The target is a GPP34 family phosphoprotein from unclassified Opitutales.

Target sequence: MLTFAEEITLLALDDKTGTLMHLPERSLDFALAGALMLELAFKGRIDTDEAFVEVLNRKPTGDVMLDQAMSLIPNTPNLTIQSALARIAKKGDHWERKTLDSLVSKGVLTKKEDKFLWVMRERTYPILDNEKVREVHERIRSDVMDSDLTPPPRDVALIALMNACELSSAVFTPDELEKYRDRIEKISKMDFIAQAVAHSISEIQNAILEVIAFSGI

Starting nanobody, numbered sequentially along the chain: EVQLVESGGGLVQPGGSLRLSCAASGFTVDEYLVAWFRQAPGKEREGVSGINLSDDSTYYADSVKGRFTISSDNAKNTVYLQMNSLRPEDTAVYYCARRNRGVSSGSSIDELFYWGKGTLVTVSS

The two are predicted to dock like this:
């Protein structure tokens, strides 16, 4: 239904202003890059192994954003996940715009242009479907606070992205974060029986954390 | 550190041409929106043109379309504004600016952009 890029974008959206939240520089760019790589991993297009990534299958996915992201991952021996993330994240404004436009087309958001500059218009995206946005928040909260069970693999991936990109404060209060920090970390690193994608979630999360830490220099 | 250094301003006759340069350091120009603004005496700063290699877009104010061309040289980490058919009303201080990432679009223009020091362009006989 919603992609990882769409769901992480909804977590980053300020529902009062219809604009994306203030986040550390480039963190949303890497969140979107990680979301695209995770979607490709879930579709069997990429695989990760010991911090390296390769494209296993270049057959089009039928999703324009995924196919564009896949084309940015070269066939280079020993390509690091960080290098793939950086290449994809260079187009961060493109991914952000396409993801928000997709949410508009799905009836989750509307698009409203504000005059900002004569030549460059800034946009806001008011929420149209409050239930869809609330569902994403409530699902993550339930996975973390209301259960000790392993969440579905897609929720694990989303929680890993949220944690790596400092979006947990959009979902949890400071007191909740203090109480559930270990649970969030545990979920982010869960290994799913018989699913290769579980390994990729952990490795992509670690690569995002390292890139964000390095970029903060 | 982030730095934007404008150059290429000067005095030119109406109908003439100038090329402004914005040499960037502390970031790569192909990851950000980089824009030119101008401010004439007694006027508010206004957007002139922008290039965003992060989403493959370019922008021009209506008053400069067809006369000005924005471009980049990523190997030199530099953005250019080619200004042709200059008019006296193009006289202004021209500023290069980089759109800060992670800053909400509802913020003030001074928070949205990192600003260069500017270069003066004077168009007169």
């Amino acid at each position: 239904m919603l992609t990882f890029a769409e769901e992480i974008t909804l977590l980053a959206l300020d529902d009062k202003t219809g604009t994306l939240m203030h986040l550390p520089e480039r963190s949303l760019d890497f969140a979107l890059a990680g979301a695209l790589m995770l979607e490709l991993a879930f579709k069997g297009r990429i695989d990760t192994d010991e911090a390296f990534v390769e494209v296993l299958n270049r057959k089009p996915t039928g999703d324009v954003m995924l196919d564009q992201a896949m084309s940015l991952i070269p066939n280079t021996p020993n390509l690091t996940i960080q290098s793939a993330l950086a290449r994809i994240a260079k187009k961060g404004d493109h991914w952000e715009r396409k993801t928000l436009d997709s949410l508009v087309s799905k009836g989750v958001l509307t698009k409203k242009e504000d005059k900002f500059l004569w030549v460059m218009r800034e946009r806001t995206y008011p929420i149209l479907d409050n239930e869809k946005v609330r569902e994403v928040h409530e699902r993550i909260r339930s996975d973390v606070m209301d259960s000790d069970l392993t969440p579905p693999p897609r929720d694990v991936a989303l929680i890993a992205l949220m944690n790596a990109c400092e979006l947990s404060s959009a979902v949890f209060t400071p007191d909740e974060l203090e109480k559930y920090r270990d649970r969030i970390e545990k979920i982010s690193k869960m290994d799913f029986i018989a699913q290769a994608v579980a390994h990729s979630i952990s490795e992509i999360q670690n690569a995002i954390l390292e890139v964000i830490a390095f970029s903060g220099i | 550190e982030v730095q934007l250094v404008e150059s290429g301003g000067g005095l030119v006759q109406p109908g003439g041409s100038l090329r402004l340069s914005c040499a960037a350091s502390g970031f790569t120009v192909d990851e950000y929106l980089v824009a030119w603004f101008r401010q004439a005496p007694g006027k508010e700063r206004e957007g002139v043109s922008g290039i965003n290699l992060s989403d493959d877009s370019t922008y021009y104010a209506d008053s400069v379309k067809g006369r000005f061309t924005i471009s980049s040289d990523n190997a030199k980490n530099t953005v250019y504004l080619q200004m042709n058919s200059l008019r006296p009303e193009d006289t202004a201080v021209y500023y290069c600016a980089r759109r800060n990432r992670g800053v909400s679009s509802g913020s003030s223009i001074d928070e949205l952009f990192y600003w260069g020091k500017g270069t003066l362009v004077t168009v007169s006989s």

All structures and changes in binding described here are computed predictions, not measurements.

## Trial 1: G102F and S105T

Both mutations sit in the binder's CDR3. G102 makes a backbone-to-backbone hydrogen bond with the target's L23, and S105 rests against the target's E122.

Predicted affinity falls sharply, and the variant has no reliable bound pose. Glycine allows backbone shapes and close approaches that phenylalanine cannot manage, so G102F is a plausible cause, though S105T may contribute.

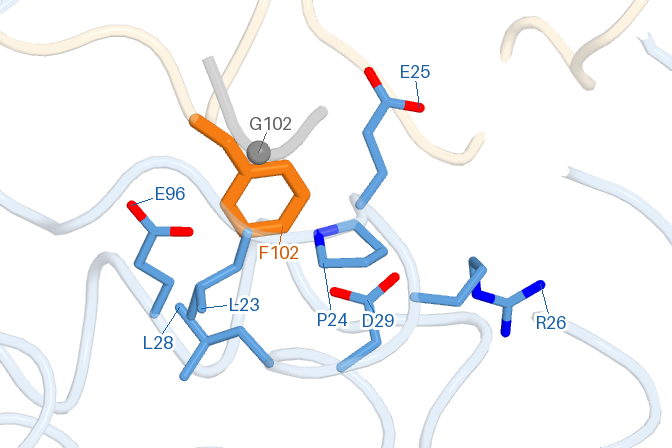
G102F near the target's L23, P24 and E25, with the old side chain gray, the new one orange and target residues blue. In every panel, a dashed line is a polar contact in that particular model; the text counts only contacts that most of the models share.

## Trial 2: S54E and R99H

In CDR2, S54 hydrogen-bonds to the target backbone at K90, G92, D93 and H94. In CDR3, R99 forms a salt bridge with the target's E122.

The modelled interaction gets much weaker, with no dependable placement for the binder. Glutamate would bring bulk and negative charge to a snug site beside the target's acidic D93, while histidine lacks arginine's reach and steady positive charge. Either could be responsible.

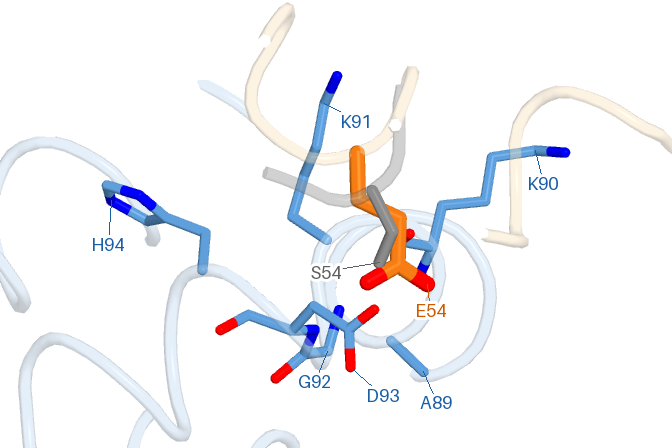
S54E overlaid on the running best's pose, beside target residues K90 to H94.

## Trial 3: S104T

The CDR3 residue S104 hydrogen-bonds to the target's T19 and has a backbone hydrogen bond with its H22.

Predicted affinity is essentially unchanged, so the starting design remains the running best. T104 gives up those bonds and lies against the target's L20, M21 and H22. Packing seems able to stand in for hydrogen bonding here.

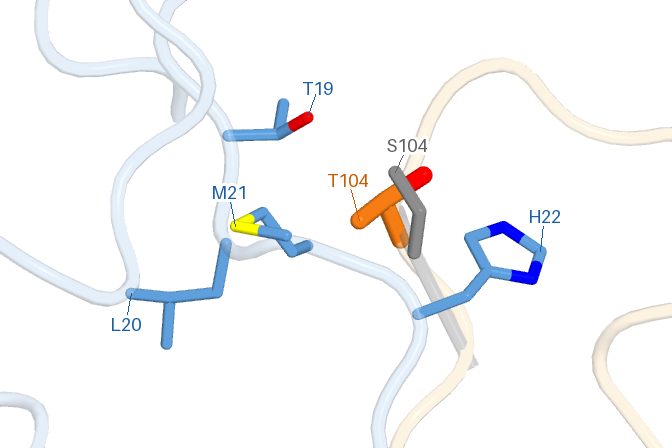
S104T with the target's T19, L20, M21 and H22.

## Trial 4: S54H, R99S, G102F and F113L

S54 bonds to the target backbone around D93, R99 pairs with the target's E122, and G102 bonds to its L23. F113, late in CDR3, touches the target's L117.

The result is a large drop in predicted affinity and no trustworthy pose. Rings at 54 and 102 may crowd close backbone contacts, and serine cannot replace a salt bridge, but the effects cannot be separated.

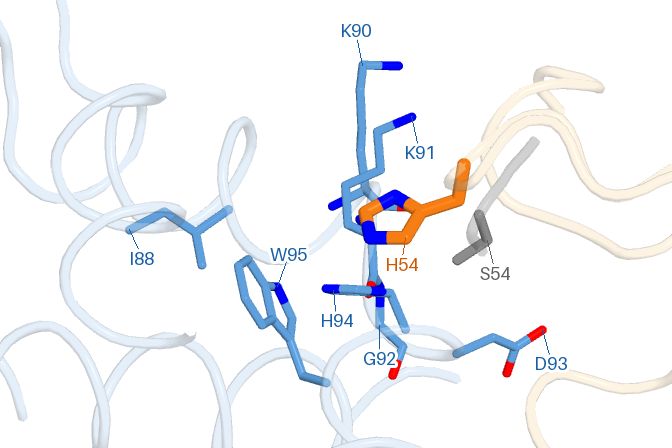
S54H overlaid on the running best's pose, near the target's K90, D93 and H94.

## Trial 5: E31D, G102I, S104Y and I109L

CDR1's E31 forms salt bridges with the target's R26 and K90. In CDR3, G102 bonds to target L23, S104 to target T19 and H22, and I109 packs against target F116 and L117.

The modelled interaction is far weaker, and the binding geometry is uncertain. Aspartate keeps the charge at 31 but shortens its reach. This is also another bulky replacement for G102, consistent with a need for glycine without proving it.

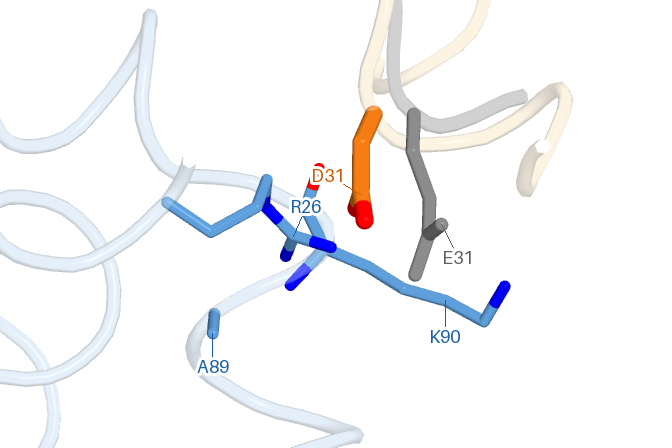
E31D overlaid on the running best's pose, with the target's R26, A89 and K90.

## Trial 6: E31Q and L53W

E31 pairs with the target's R26 and K90, while L53 in CDR2 has a backbone hydrogen bond with the target's K91.

Predicted affinity drops steeply, leaving no convincing pose. Glutamine has glutamate's length but no charge to offer these basic residues. Tryptophan could also be too large at 53.

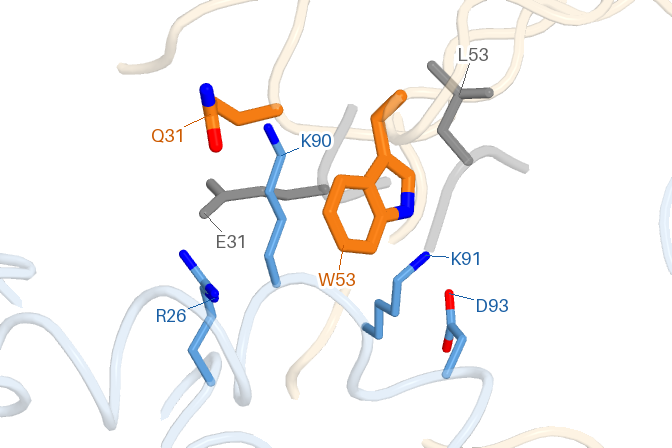
E31Q and L53W near the target's R26, K90 and K91.

## Trial 7: D30E, D55N, Y59A and L112K

D30 in CDR1 forms a salt bridge with the target's K90. In CDR2, D55 touches target D93 and H94 and pairs with target R97, while Y59 covers target V119 and M120. CDR3's L112 leans on target F116.

Again the modelled interaction weakens greatly, and no pose is credible. Removing an aromatic ring and adding a charge beside a hydrophobic patch both look costly, although the changes at 30 and 55 could matter too.

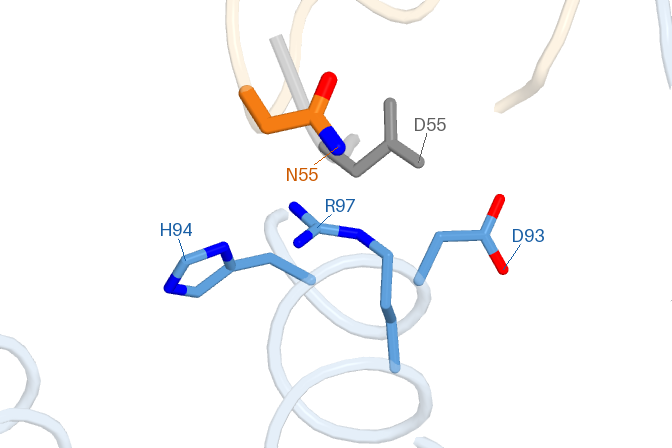
D55N overlaid on the running best's pose, with the target's D93, H94 and R97.

## Trial 8: S104P and S105A

These CDR3 neighbours meet different target loops: S104 bonds to T19 and H22, and S105 rests on E122.

Predicted affinity rises, making this the running best. P104 packs against the target's H22, A105 stays on E122, and the pose shifts. The binder's A35 and framework F37 now reach target V119, and F37 also meets W118. Meanwhile, binder Y59 leaves target M120, binder L112 leaves target F116, and the G102 backbone bond is lost.

Proline may stiffen the loop in a useful shape, but neither mutation is tested alone.

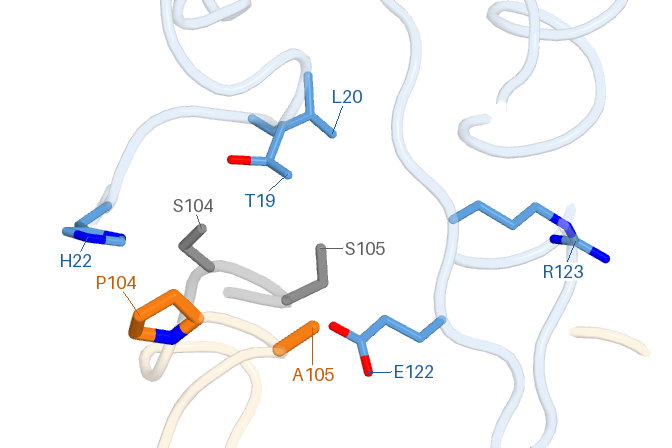
S104P and S105A with the target's T19, H22 and E122.

## Trial 9: E31D, N52D, P104S and A105S

E31 sits by the target's R26 and K90, and CDR2's N52 hydrogen-bonds to the target's D93. P104 and A105, which touch target H22 and E122, return to serine.

Predicted affinity falls a long way, and the pose becomes unreliable. The starting design docks with both serines, so suspicion rests on the new aspartates. D52 would face the like charge of the target's D93, and D31 may be too short for its partners.

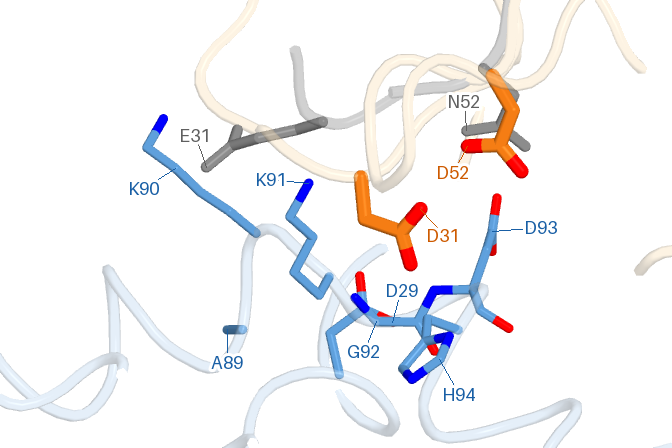
E31D and N52D overlaid on the running best's pose, near the target's K90 and D93.

## Trial 10: R101K

CDR3's R101 forms salt bridges with the target's D29 and D93. It also packs on the target's E25 and has a backbone hydrogen bond with it.

The modelled interaction gets stronger, and K101 joins the running best. Lysine keeps all those contacts, though it sits near the target's positive R26. Binder Y59 regains target M120 but leaves F116, binder I109 meets target L117, and binder A35 and F37 lose target V119.

The gain belongs to this mutation, yet the contacts do not clearly explain it. A slimmer cation may simply fit better.

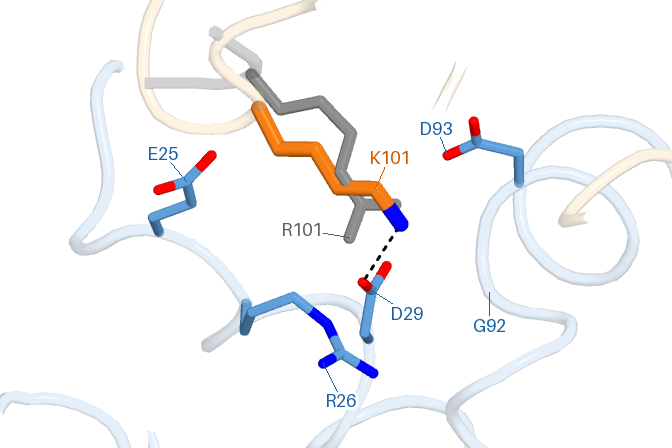
R101K among the target's E25, R26, D29 and D93.

## Trial 11: E31A, D55T, R98K and K101R

E31 pairs with the target's R26 and touches its K90, and D55 lies against target D93 and H94. In CDR3, R98 forms a salt bridge with target E25, and K101 with target D29 and D93.

A much weaker interaction is predicted, with no well-defined pose. Arginine at 101 docks in earlier designs, so that reversal is unlikely to be the whole cause. Losing E31's charge is one candidate, and the shorter reach of K98 is another.

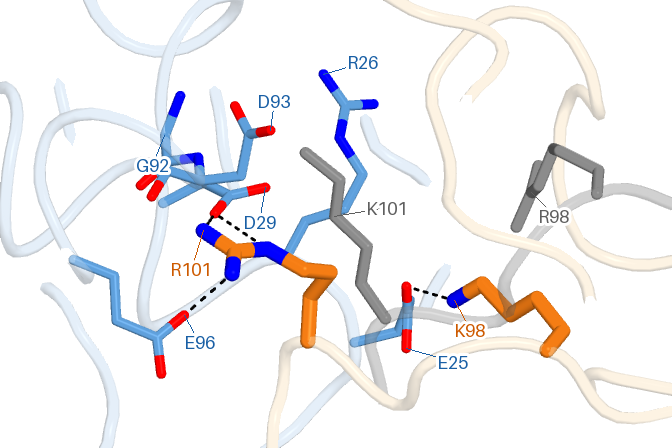
K101R and R98K near the target's E25, D29 and D93.

## Trial 12: L53Q, Y59W, A105S and S107Y

In CDR2, L53 has a backbone bond with the target's K91, and Y59 packs on target V119 and M120. In CDR3, A105 touches target E122, while S107 only grazes target F116.

Predicted affinity rises, and all four mutations pass into the running best. W59 spreads across the target's F116, W118 and V119. Q53 keeps the backbone bond, S105 adds a hydrogen bond to E122, and Y107 just brushes target H22 and W118. Binder A35 and F37 recover V119, and binder I109 moves from L117 to W118.

Tryptophan's broad ring probably suits this hydrophobic loop, but the credit cannot be assigned to it alone.

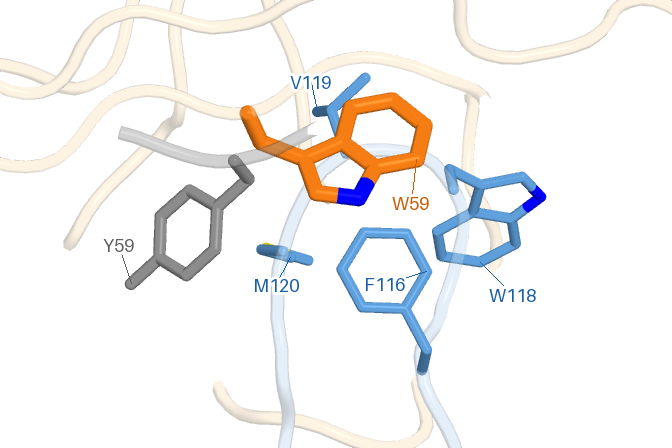
Y59W against the target's F116, W118, V119 and M120.

## Trial 13: L33A and D56E

CDR1's L33 packs against the target's M120, and CDR2's D56 forms a salt bridge with the target's K91.

The modelled interaction gets weaker, so neither mutation is kept. E56 preserves the salt bridge, but A33 has no lasting target contact. Binder G102 gains a backbone bond with target H22, while binder A35 loses target V119 and binder F37 and I109 lose target W118. Trimming the leucine likely loosens the hydrophobic packing, though D56E may play a part.

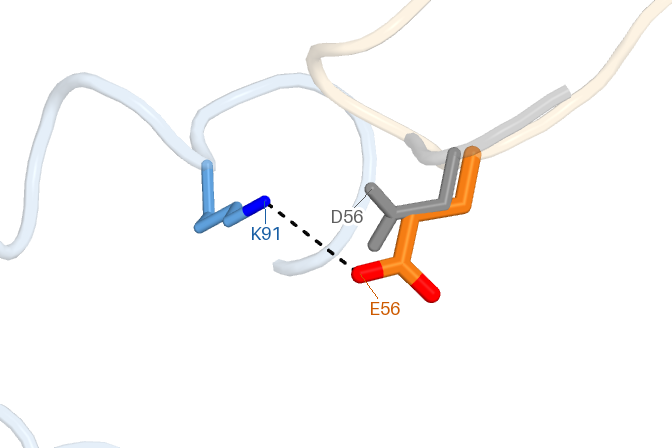
D56E beside the target's K91.

## Trial 14: W59Y and K101R

Both mutations restore starting residues. W59 covers the target's F116, W118 and V119, and K101 pairs with the target's D29 and D93.

Predicted affinity falls, and the running best stands. Y59 touches only V119, R101 keeps D29 but loses D93, and binder Y32 no longer packs on target E25. This agrees with the earlier preference for lysine and fits a benefit from tryptophan, without separating the two.

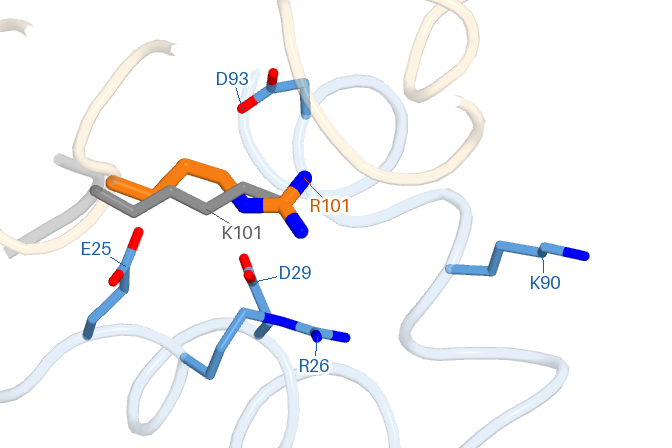
K101R with the target's E25, R26, D29 and D93.

## What the predictions favor

The overall best design comes from trial 12. It carries L53Q, Y59W, R101K, S104P and S107Y, has a confidently modelled interface, and far exceeds the start in predicted affinity.

Final sequence: EVQLVESGGGLVQPGGSLRLSCAASGFTVDEYLVAWFRQAPGKEREGVSGINQSDDSTWYADSVKGRFTISSDNAKNTVYLQMNSLRPEDTAVYYCARRNKGVPSGYSIDELFYWGKGTLVTVSS

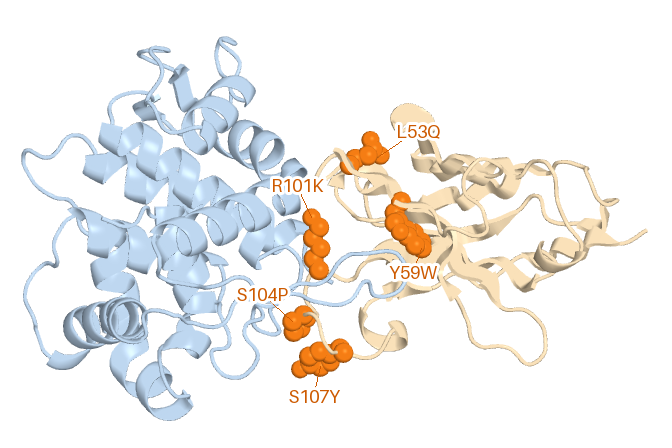
The final complex, with the target pale blue, the binder pale orange and side chains that differ from the start as orange spheres.

The predictions favor hydrophobic cover for the target's F116 to M120 loop, supplied by binder L33, A35, F37, W59, I109, L112 and F113. They also favor matched charges: binder D30, E31 and D56 face the target's basic K90, R26 and K91, while binder R98 and K101 face its acidic E25, D29 and D93. Lysine over arginine at 101 is the only gain traced to a single mutation.

Where the binder meets the target backbone, the favored residues are small: S54 at the K90 to H94 stretch and G102 at L23. Binder N52 and S105 offer neutral hydrogen bonds to target D93 and E122. Position 104 is more flexible in its needs, accepting serine, threonine or proline, with proline in the best design.

The changes to avoid, on evidence from combined mutations, are bulk at binder positions 54 and 102, new acids at 52 or 54, replacing E31 or R99, and shrinking the hydrophobic side chains at 33 and 59.